The starting design is a helical minibinder of 81 residues, and its target is a bacterial DUF523 domain-containing protein. All structures here are modelled, and the effect of each swap is computed, with no experiment behind it.

Target: MEKILISACLVGDKVRYDGRSNYTPLIKQLMEKYELIPFCPEVEGGLLVPRNPSEQKNHKVFDNKGKEVTAYFEKGAELAYNICLYLNIRIAILKERSPSCGVHQVYDGSFSGKLVNGMGVTAKYLKQKGVAVFNEEEILSLLNQ

Starting design: GEEEILELHKASRKFKPLFSEKIHEKYPDLDADELQKIVEELTLEDLLEIMEEVVEEYGFPDKDREYFREWVESMFDLTHR

Modelled complex:
Amino acid sequence: MEKILISACLVGDKVRYDGRSNYTPLIKQLMEKYELIPFCPEVEGGLLVPRNPSEQKNHKVFDNKGKEVTAYFEKGAELAYNICLYLNIRIAILKERSPSCGVHQVYDGSFSGKLVNGMGVTAKYLKQKGVAVFNEEEILSLLNQ
Amino acid sequence: GEEEILELHKASRKFKPLFSEKIHEKYPDLDADELQKIVEELTLEDLLEIMEEVVEEYGFPDKDREYFREWVESMFDLTHR
Repeated sequence: MEKILISACLVGDKVRYDGRSNYTPLIKQLMEKYELIPFCPEVEGGLLVPRNPSEQKNHKVFDNKGKEVTAYFEKGAELAYNICLYLNIRIAILKERSPSCGVHQVYDGSFSGKLVNGMGVTAKYLKQKGVAVFNEEEILSLLNQ
Repeated sequence: GEEEILELHKASRKFKPLFSEKIHEKYPDLDADELQKIVEELTLEDLLEIMEEVVEEYGFPDKDREYFREWVESMFDLTHR
């Protein structure tokens, strides 16, 4: 069965910055077609749970107290690609709006709830490396292909 | 091979949140930014001791220990140049 990467919070892992998950009910349908490999780039890259929320600004990542956390995000992206390479993963389902995983939109760095078109650090890196990236809103379209 | 990588990744997914929980237990009055700062100020020996406490408390097999050590060392290197 083909292996796909999925943001760990989407399968119920409590790895969000606030210690919650983002479980999607479509997981059972995905598991009928794919072996899911959960991955949280922020935790894998060395950030704790809970942690301050982060947003991208000017090709860097800052938390809401002004601490730059770019290196953790970049390490997480590298590790995400390494597991894709080692396990022959060609598809990733990533949590939209996340500074790591956003596929089409991310917050604008002002911590004000404003969205812009853009990609999370891991989503962008995986796409550049040739992994097909989809957000949780695109799962049904992926399943129908 | 792939099965070993998958098993190490599964163990790592369990270990990493437990590492965070151990830090919270040691510093119960600190908030998230204070905890992240403490982790960045700890020595590698301190971080590895926390790792060993988690490994012992939750019964992770010895084969996982080196993989967890690599993650802890990477965390230290990112914050202690």

Helix 1 of the binder lies along the target. Its first turns meet target K3, Y86 and L87, its middle crosses P38, F39, V43 and E44, and its far end reaches the loop carrying L48, V49 and P50. Helix 2 touches that loop and target K65 and K67, while helix 4 covers target G46, A71 and Y72. Each variant is built on the working design, the best so far, and compared with it.

When H24→Q is introduced into the starting design, predicted binding improves. At the far end of helix 1, glutamine does what histidine did, hydrogen bonding to the backbone of target V49 and resting against P50. A flexible amide may suit this loop better than a ring, but the local contacts do not explain the gain. Farther off, target Y72 changes its hydrogen-bond partner from binder E40 to T79. This variant becomes the working design.

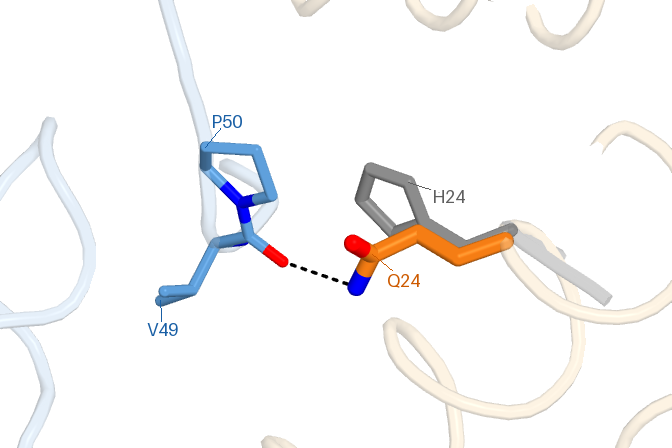
H24→Q beside target V49 and P50, with the old side chain in gray, the new one in orange and target residues in blue. These views use one predicted model apiece and draw its polar contacts as dashes; the text counts only contacts that most of the models share.

With L6→V and R13→E introduced in helix 1, the predicted affinity holds steady. Valine keeps leucine's contacts with target K3, I37 and L87. Glutamate gives up arginine's salt bridge to target D13 and puts a negative charge near both D13 and E44. We would expect a penalty, so either this site is forgiving or the two swaps offset each other. Neither is kept.

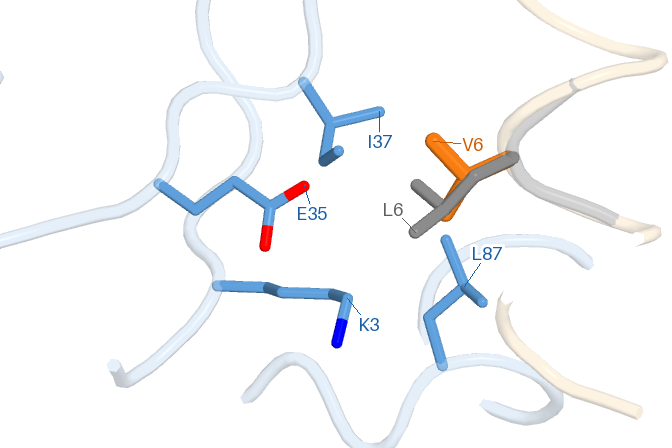
L6→V with target K3, E35, I37 and L87.

As far as modelled binding goes, the pair E2→L and H9→I is strongly detrimental. Near the start of helix 1, leucine still touches target L87 but cannot form glutamate's salt bridge to K3. Isoleucine stays against target I83, yet loses histidine's contact with F39 and its hydrogen bond to the P38 backbone. Both swaps remove a polar anchor, and we cannot divide the blame.

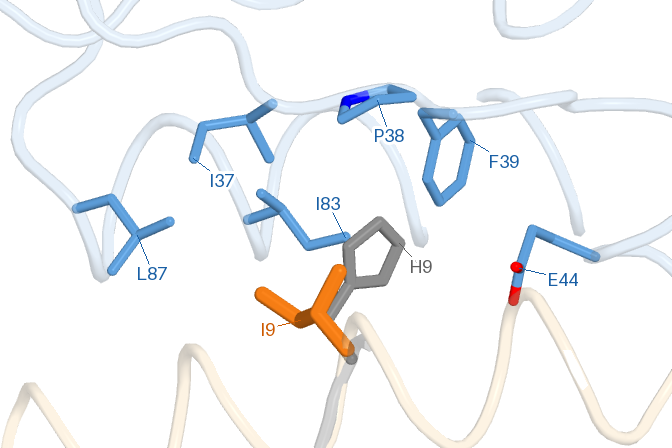
H9→I with target I37, P38, F39, E44, I83 and L87.

When S20→E and I23→V go into the working design, predicted binding declines. Both lie late in helix 1. Glutamate preserves serine's hydrogen bond to the backbone of target V49 and adds contact with L48, while the shorter valine loses isoleucine's faint touch on L48. A charge beside these nonpolar side chains may be costly, though either swap could be responsible.

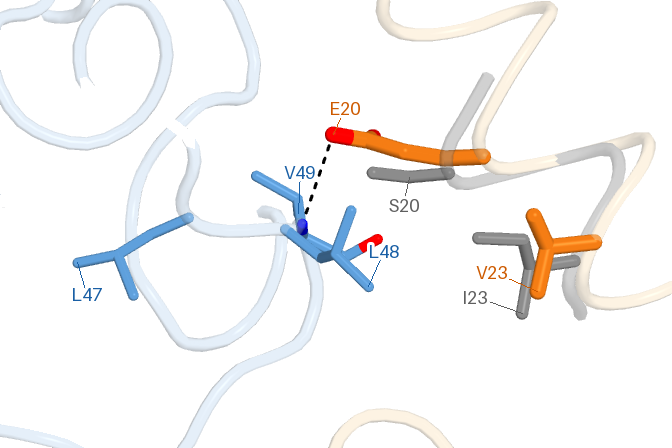
S20→E and I23→V by target L47, L48 and V49.

With S12→P and K16→L introduced, the computed affinity falls sharply. In the middle of helix 1, serine only grazed target E44, and proline makes no lasting contact. Leucine remains against target V43 but loses lysine's salt bridge to E44. Proline has no amide hydrogen to give to a helix, so it may distort the segment that presents the neighboring side chains.

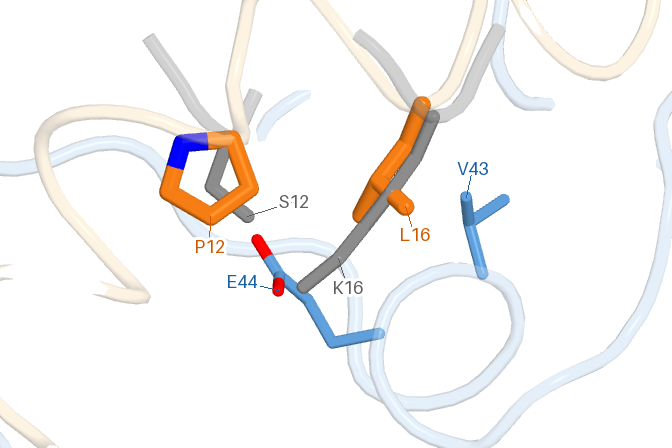
S12→P and K16→L near target V43 and E44.

For predicted binding, R13→K is detrimental. Lysine keeps the positive charge and the contact with target P38, but the salt bridge to target D13 disappears, perhaps because lysine has a shorter reach. Since the variant with glutamate here also lacked that bridge and held steady, its loss is an incomplete explanation.

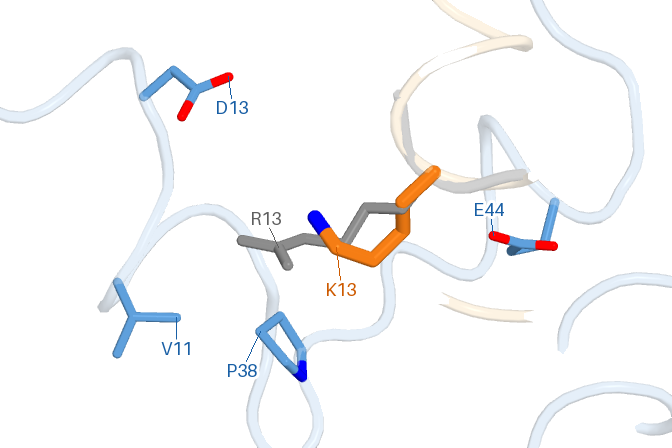
R13→K with target V11, D13, P38 and E44.

When R13→Q is introduced, modelled binding holds steady. Glutamine forms no bridge to target D13 and only brushes A8, P38, F39 and E44. Arginine's salt bridge therefore appears dispensable, and the contacts leave open why lysine fares worse. The working design retains arginine.

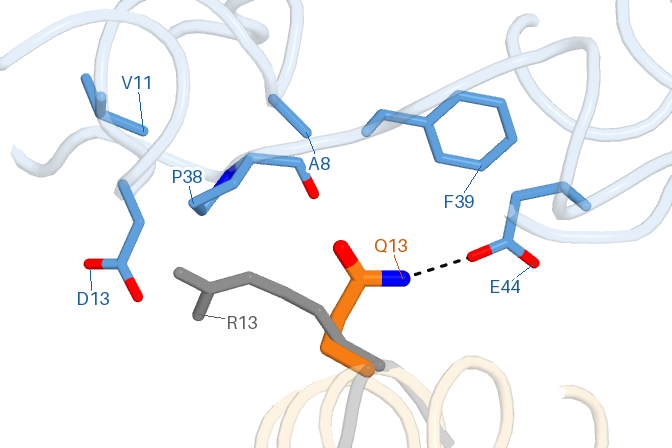
R13→Q with target A8, V11, D13, P38, F39 and E44.

With K16→L introduced alone, the predicted affinity is about the same, and lysine stays in the working design. Leucine lies against target V43 and E44 as lysine did, without the salt bridge. Nonpolar bulk seems to be enough here. We can now infer that the earlier sharp fall came from S12→P, alone or in combination with this swap.

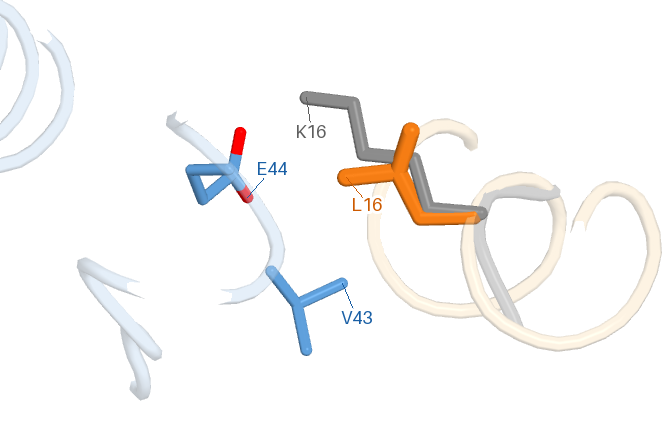
K16→L against target V43 and E44.

In terms of computed binding, K16→A together with D33→E is detrimental. Alanine scarcely reaches target V43 and lets go of E44, giving up the surface that leucine preserved. In helix 2, the longer glutamate still meets target K65 but loses aspartate's hydrogen bond to N52. Either loss could account for the decline.

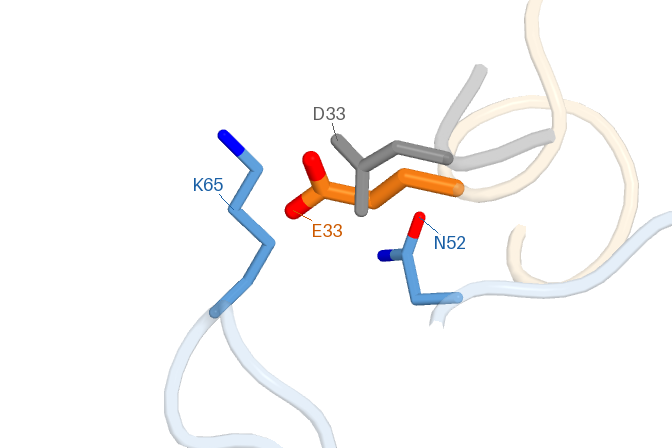
D33→E with target N52 and K65.

When K16→E and S20→M enter helix 1, predicted binding declines. Glutamate still touches target V43, but turns the attraction to E44 into a likely repulsion. Methionine covers target L48 and V49 at the price of serine's hydrogen bond to the V49 backbone. Binder W71 also loses its hydrogen bond to the target E44 backbone, so several causes are plausible.

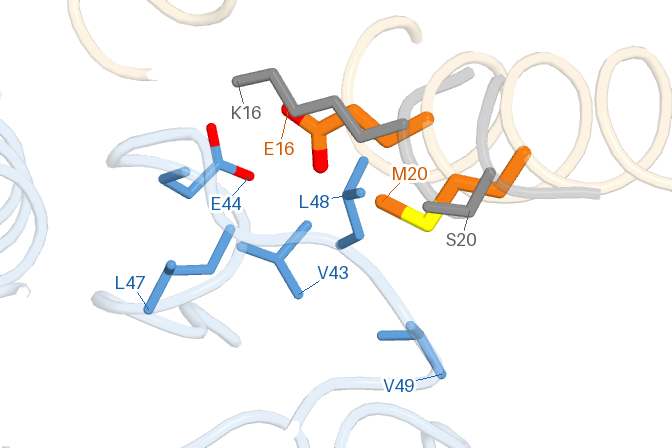
K16→E and S20→M along target V43, E44, L47, L48 and V49.

With L6→M introduced, the modelled affinity holds steady. Methionine keeps leucine's contacts with target K3, I37 and L87 and extends to E35. Reaching more of the target brings no evident benefit at this end of helix 1, and the swap is not carried forward.

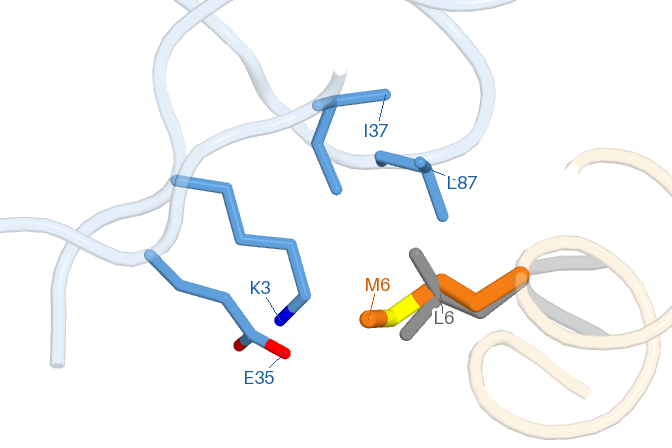
L6→M with target K3, E35, I37 and L87.

As far as predicted binding goes, combining H9→Y with L78→Y is strongly detrimental. At binder position 9, tyrosine retains the hydrogen bond to the target P38 backbone and the contacts with F39 and I83, and adds I37. In helix 4, the other tyrosine meets target A71, Y72 and K75, just as leucine did. These contacts do not explain so large a drop. One or both rings may be too bulky, which would fit binder L6 losing touch with target K3 and I37.

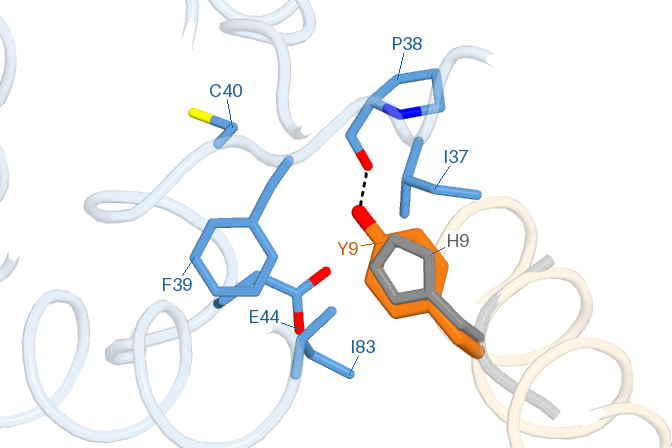
H9→Y with target I37, P38, F39, C40, E44 and I83.

When E40→M and W71→L are introduced, computed binding declines steeply. In helix 2, methionine gives up the salt bridge to target K67. In helix 4, tryptophan lay over target G46 and hydrogen bonded to the backbone of V43 and E44, whereas leucine makes no stable contact. Glycine leaves backbone exposed, a good seat for a flat ring with an NH donor. Losing that fit is a plausible cause, but it is not separated from losing the salt bridge.

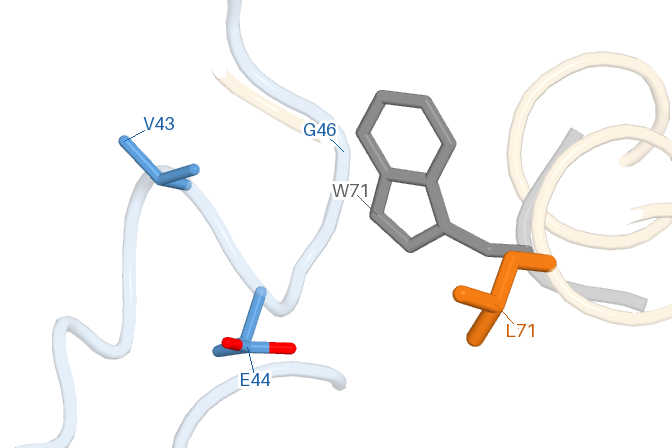
W71→L by target V43, E44 and G46.

With T79→D and R81→Q introduced, the predicted affinity rises. At the end of helix 4, threonine already hydrogen bonded to target Y72, and aspartate now engages it through both side chain and backbone. In the tail, glutamine only skims target A71, where arginine rested. A carboxylate is a good acceptor for a tyrosine hydroxyl, and the more negative tail may suit nearby target K67, though neither swap is tested alone. Both join Q24 in the working design.

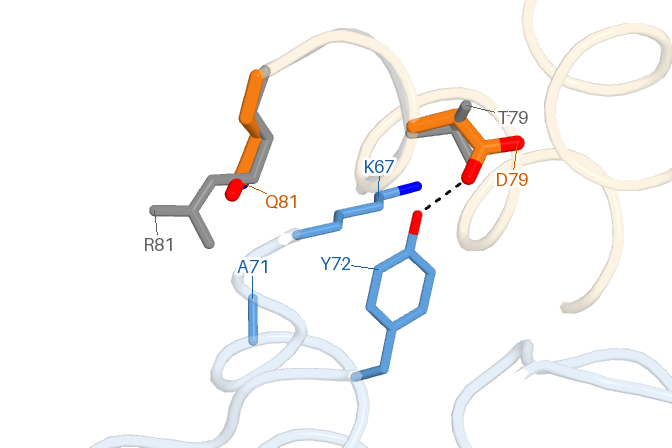
T79→D and R81→Q near target K67, A71 and Y72.

For modelled binding, E2→D is neutral. Although shorter, aspartate keeps both the salt bridge to target K3 and the contact with L87. Either acid seems to serve at the start of helix 1, and the working design keeps glutamate.

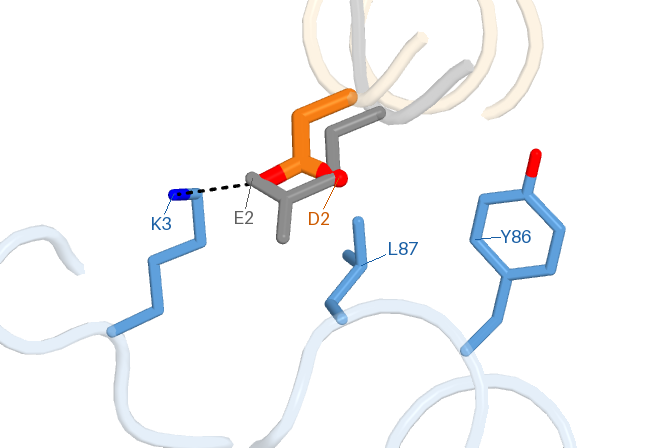
E2→D with target K3, Y86 and L87.

When E2→D and K16→H are introduced together, predicted binding holds steady. This time aspartate touches target L87 without bridging to K3. Histidine stays against target V43 and replaces lysine's salt bridge to E44 with a hydrogen bond. Neither bridge looks essential, which casts more suspicion on H9→I in the earlier pairing with E2→L. The pair is not adopted.

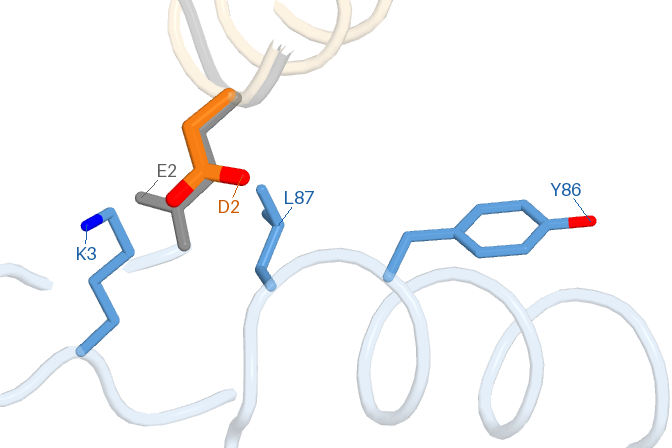
E2→D, from the variant with K16→H, beside target K3, Y86 and L87.

With L6→F introduced, the computed affinity is little changed, and leucine stays. The ring trades leucine's contacts with target K3 and L87 for E35 and I37. This part of the target apparently accepts nonpolar side chains of quite different shapes.

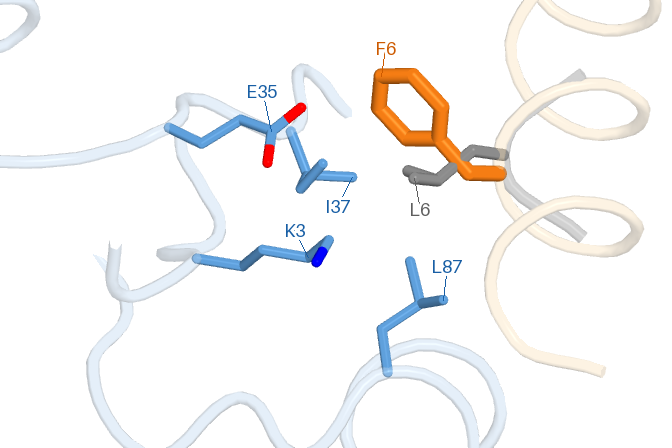
L6→F with target K3, E35, I37 and L87.

As far as predicted binding goes, K10→D with L35→F is neutral. Binder position 10, in helix 1, has no lasting target contact with either charge. In helix 2, phenylalanine reaches target L48 and P50, which leucine did not. Meanwhile binder Q24 loses its hydrogen bond to target V49, and W71 shifts from target G46 to L48. The new contacts may simply displace old ones, and the swaps are set aside.

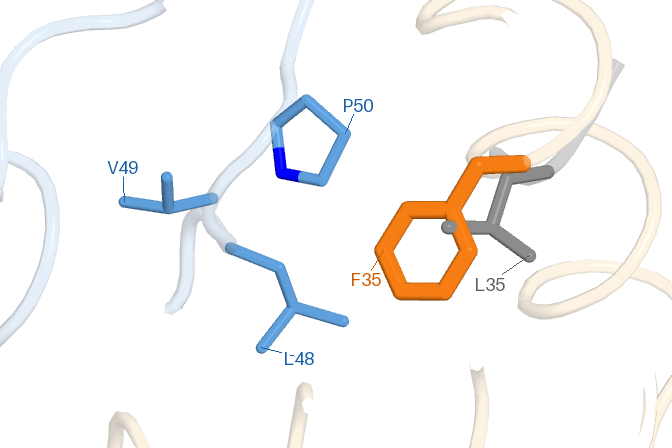
L35→F against target L48, V49 and P50.

When E2→D and L35→F are combined, modelled binding holds steady, leaving the working design unchanged. Aspartate preserves the bridge to target K3, and phenylalanine again meets L48 and P50. Binder Q24 keeps its hydrogen bond here, but S20 loses its close fit against target V49 and W71 again leaves G46. Once more the ring seems to rearrange the interface with no net gain.

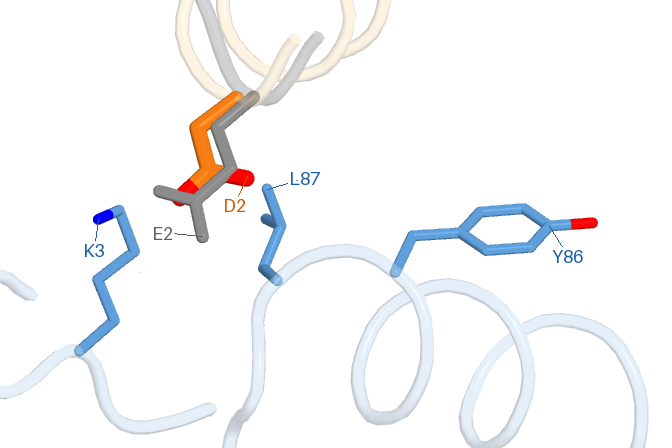
E2→D, from the variant with L35→F, beside target K3, Y86 and L87.

The best design overall carries H24→Q, T79→D and R81→Q. It is predicted to bind better than the starting design, and its interface is modelled with confidence.

Final design: GEEEILELHKASRKFKPLFSEKIQEKYPDLDADELQKIVEELTLEDLLEIMEEVVEEYGFPDKDREYFREWVESMFDLDHQ

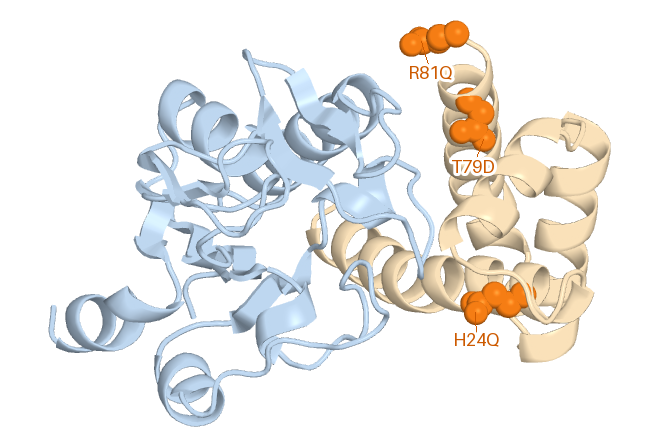
The whole final complex, with the target in pale blue, the binder in pale orange and the side chains that differ from the start as orange spheres.

For this target, the predictions favor an unbroken helix 1 and hydrogen-bonding side chains facing the target's exposed backbone: binder H9 at P38, S20 and Q24 at V49, and W71 at V43 and E44. They also favor binder D79 at target Y72, taken together with Q81. Binder D33, E40 and L78 are worth retaining beside target N52, K67 and A71, respectively. Of these preferences, only Q24 rests on a single swap.

Other binder positions look more permissive. Position 2 takes either acid, position 6 takes a range of nonpolar residues, and position 13 takes arginine or glutamine. Position 16 seems to need enough bulk to cover target V43, supplied by lysine, leucine or histidine. The predictions argue against proline at binder position 12 and lysine at 13 and, less certainly, against alanine or glutamate at 16, longer side chains at 20, and replacing H9 or W71.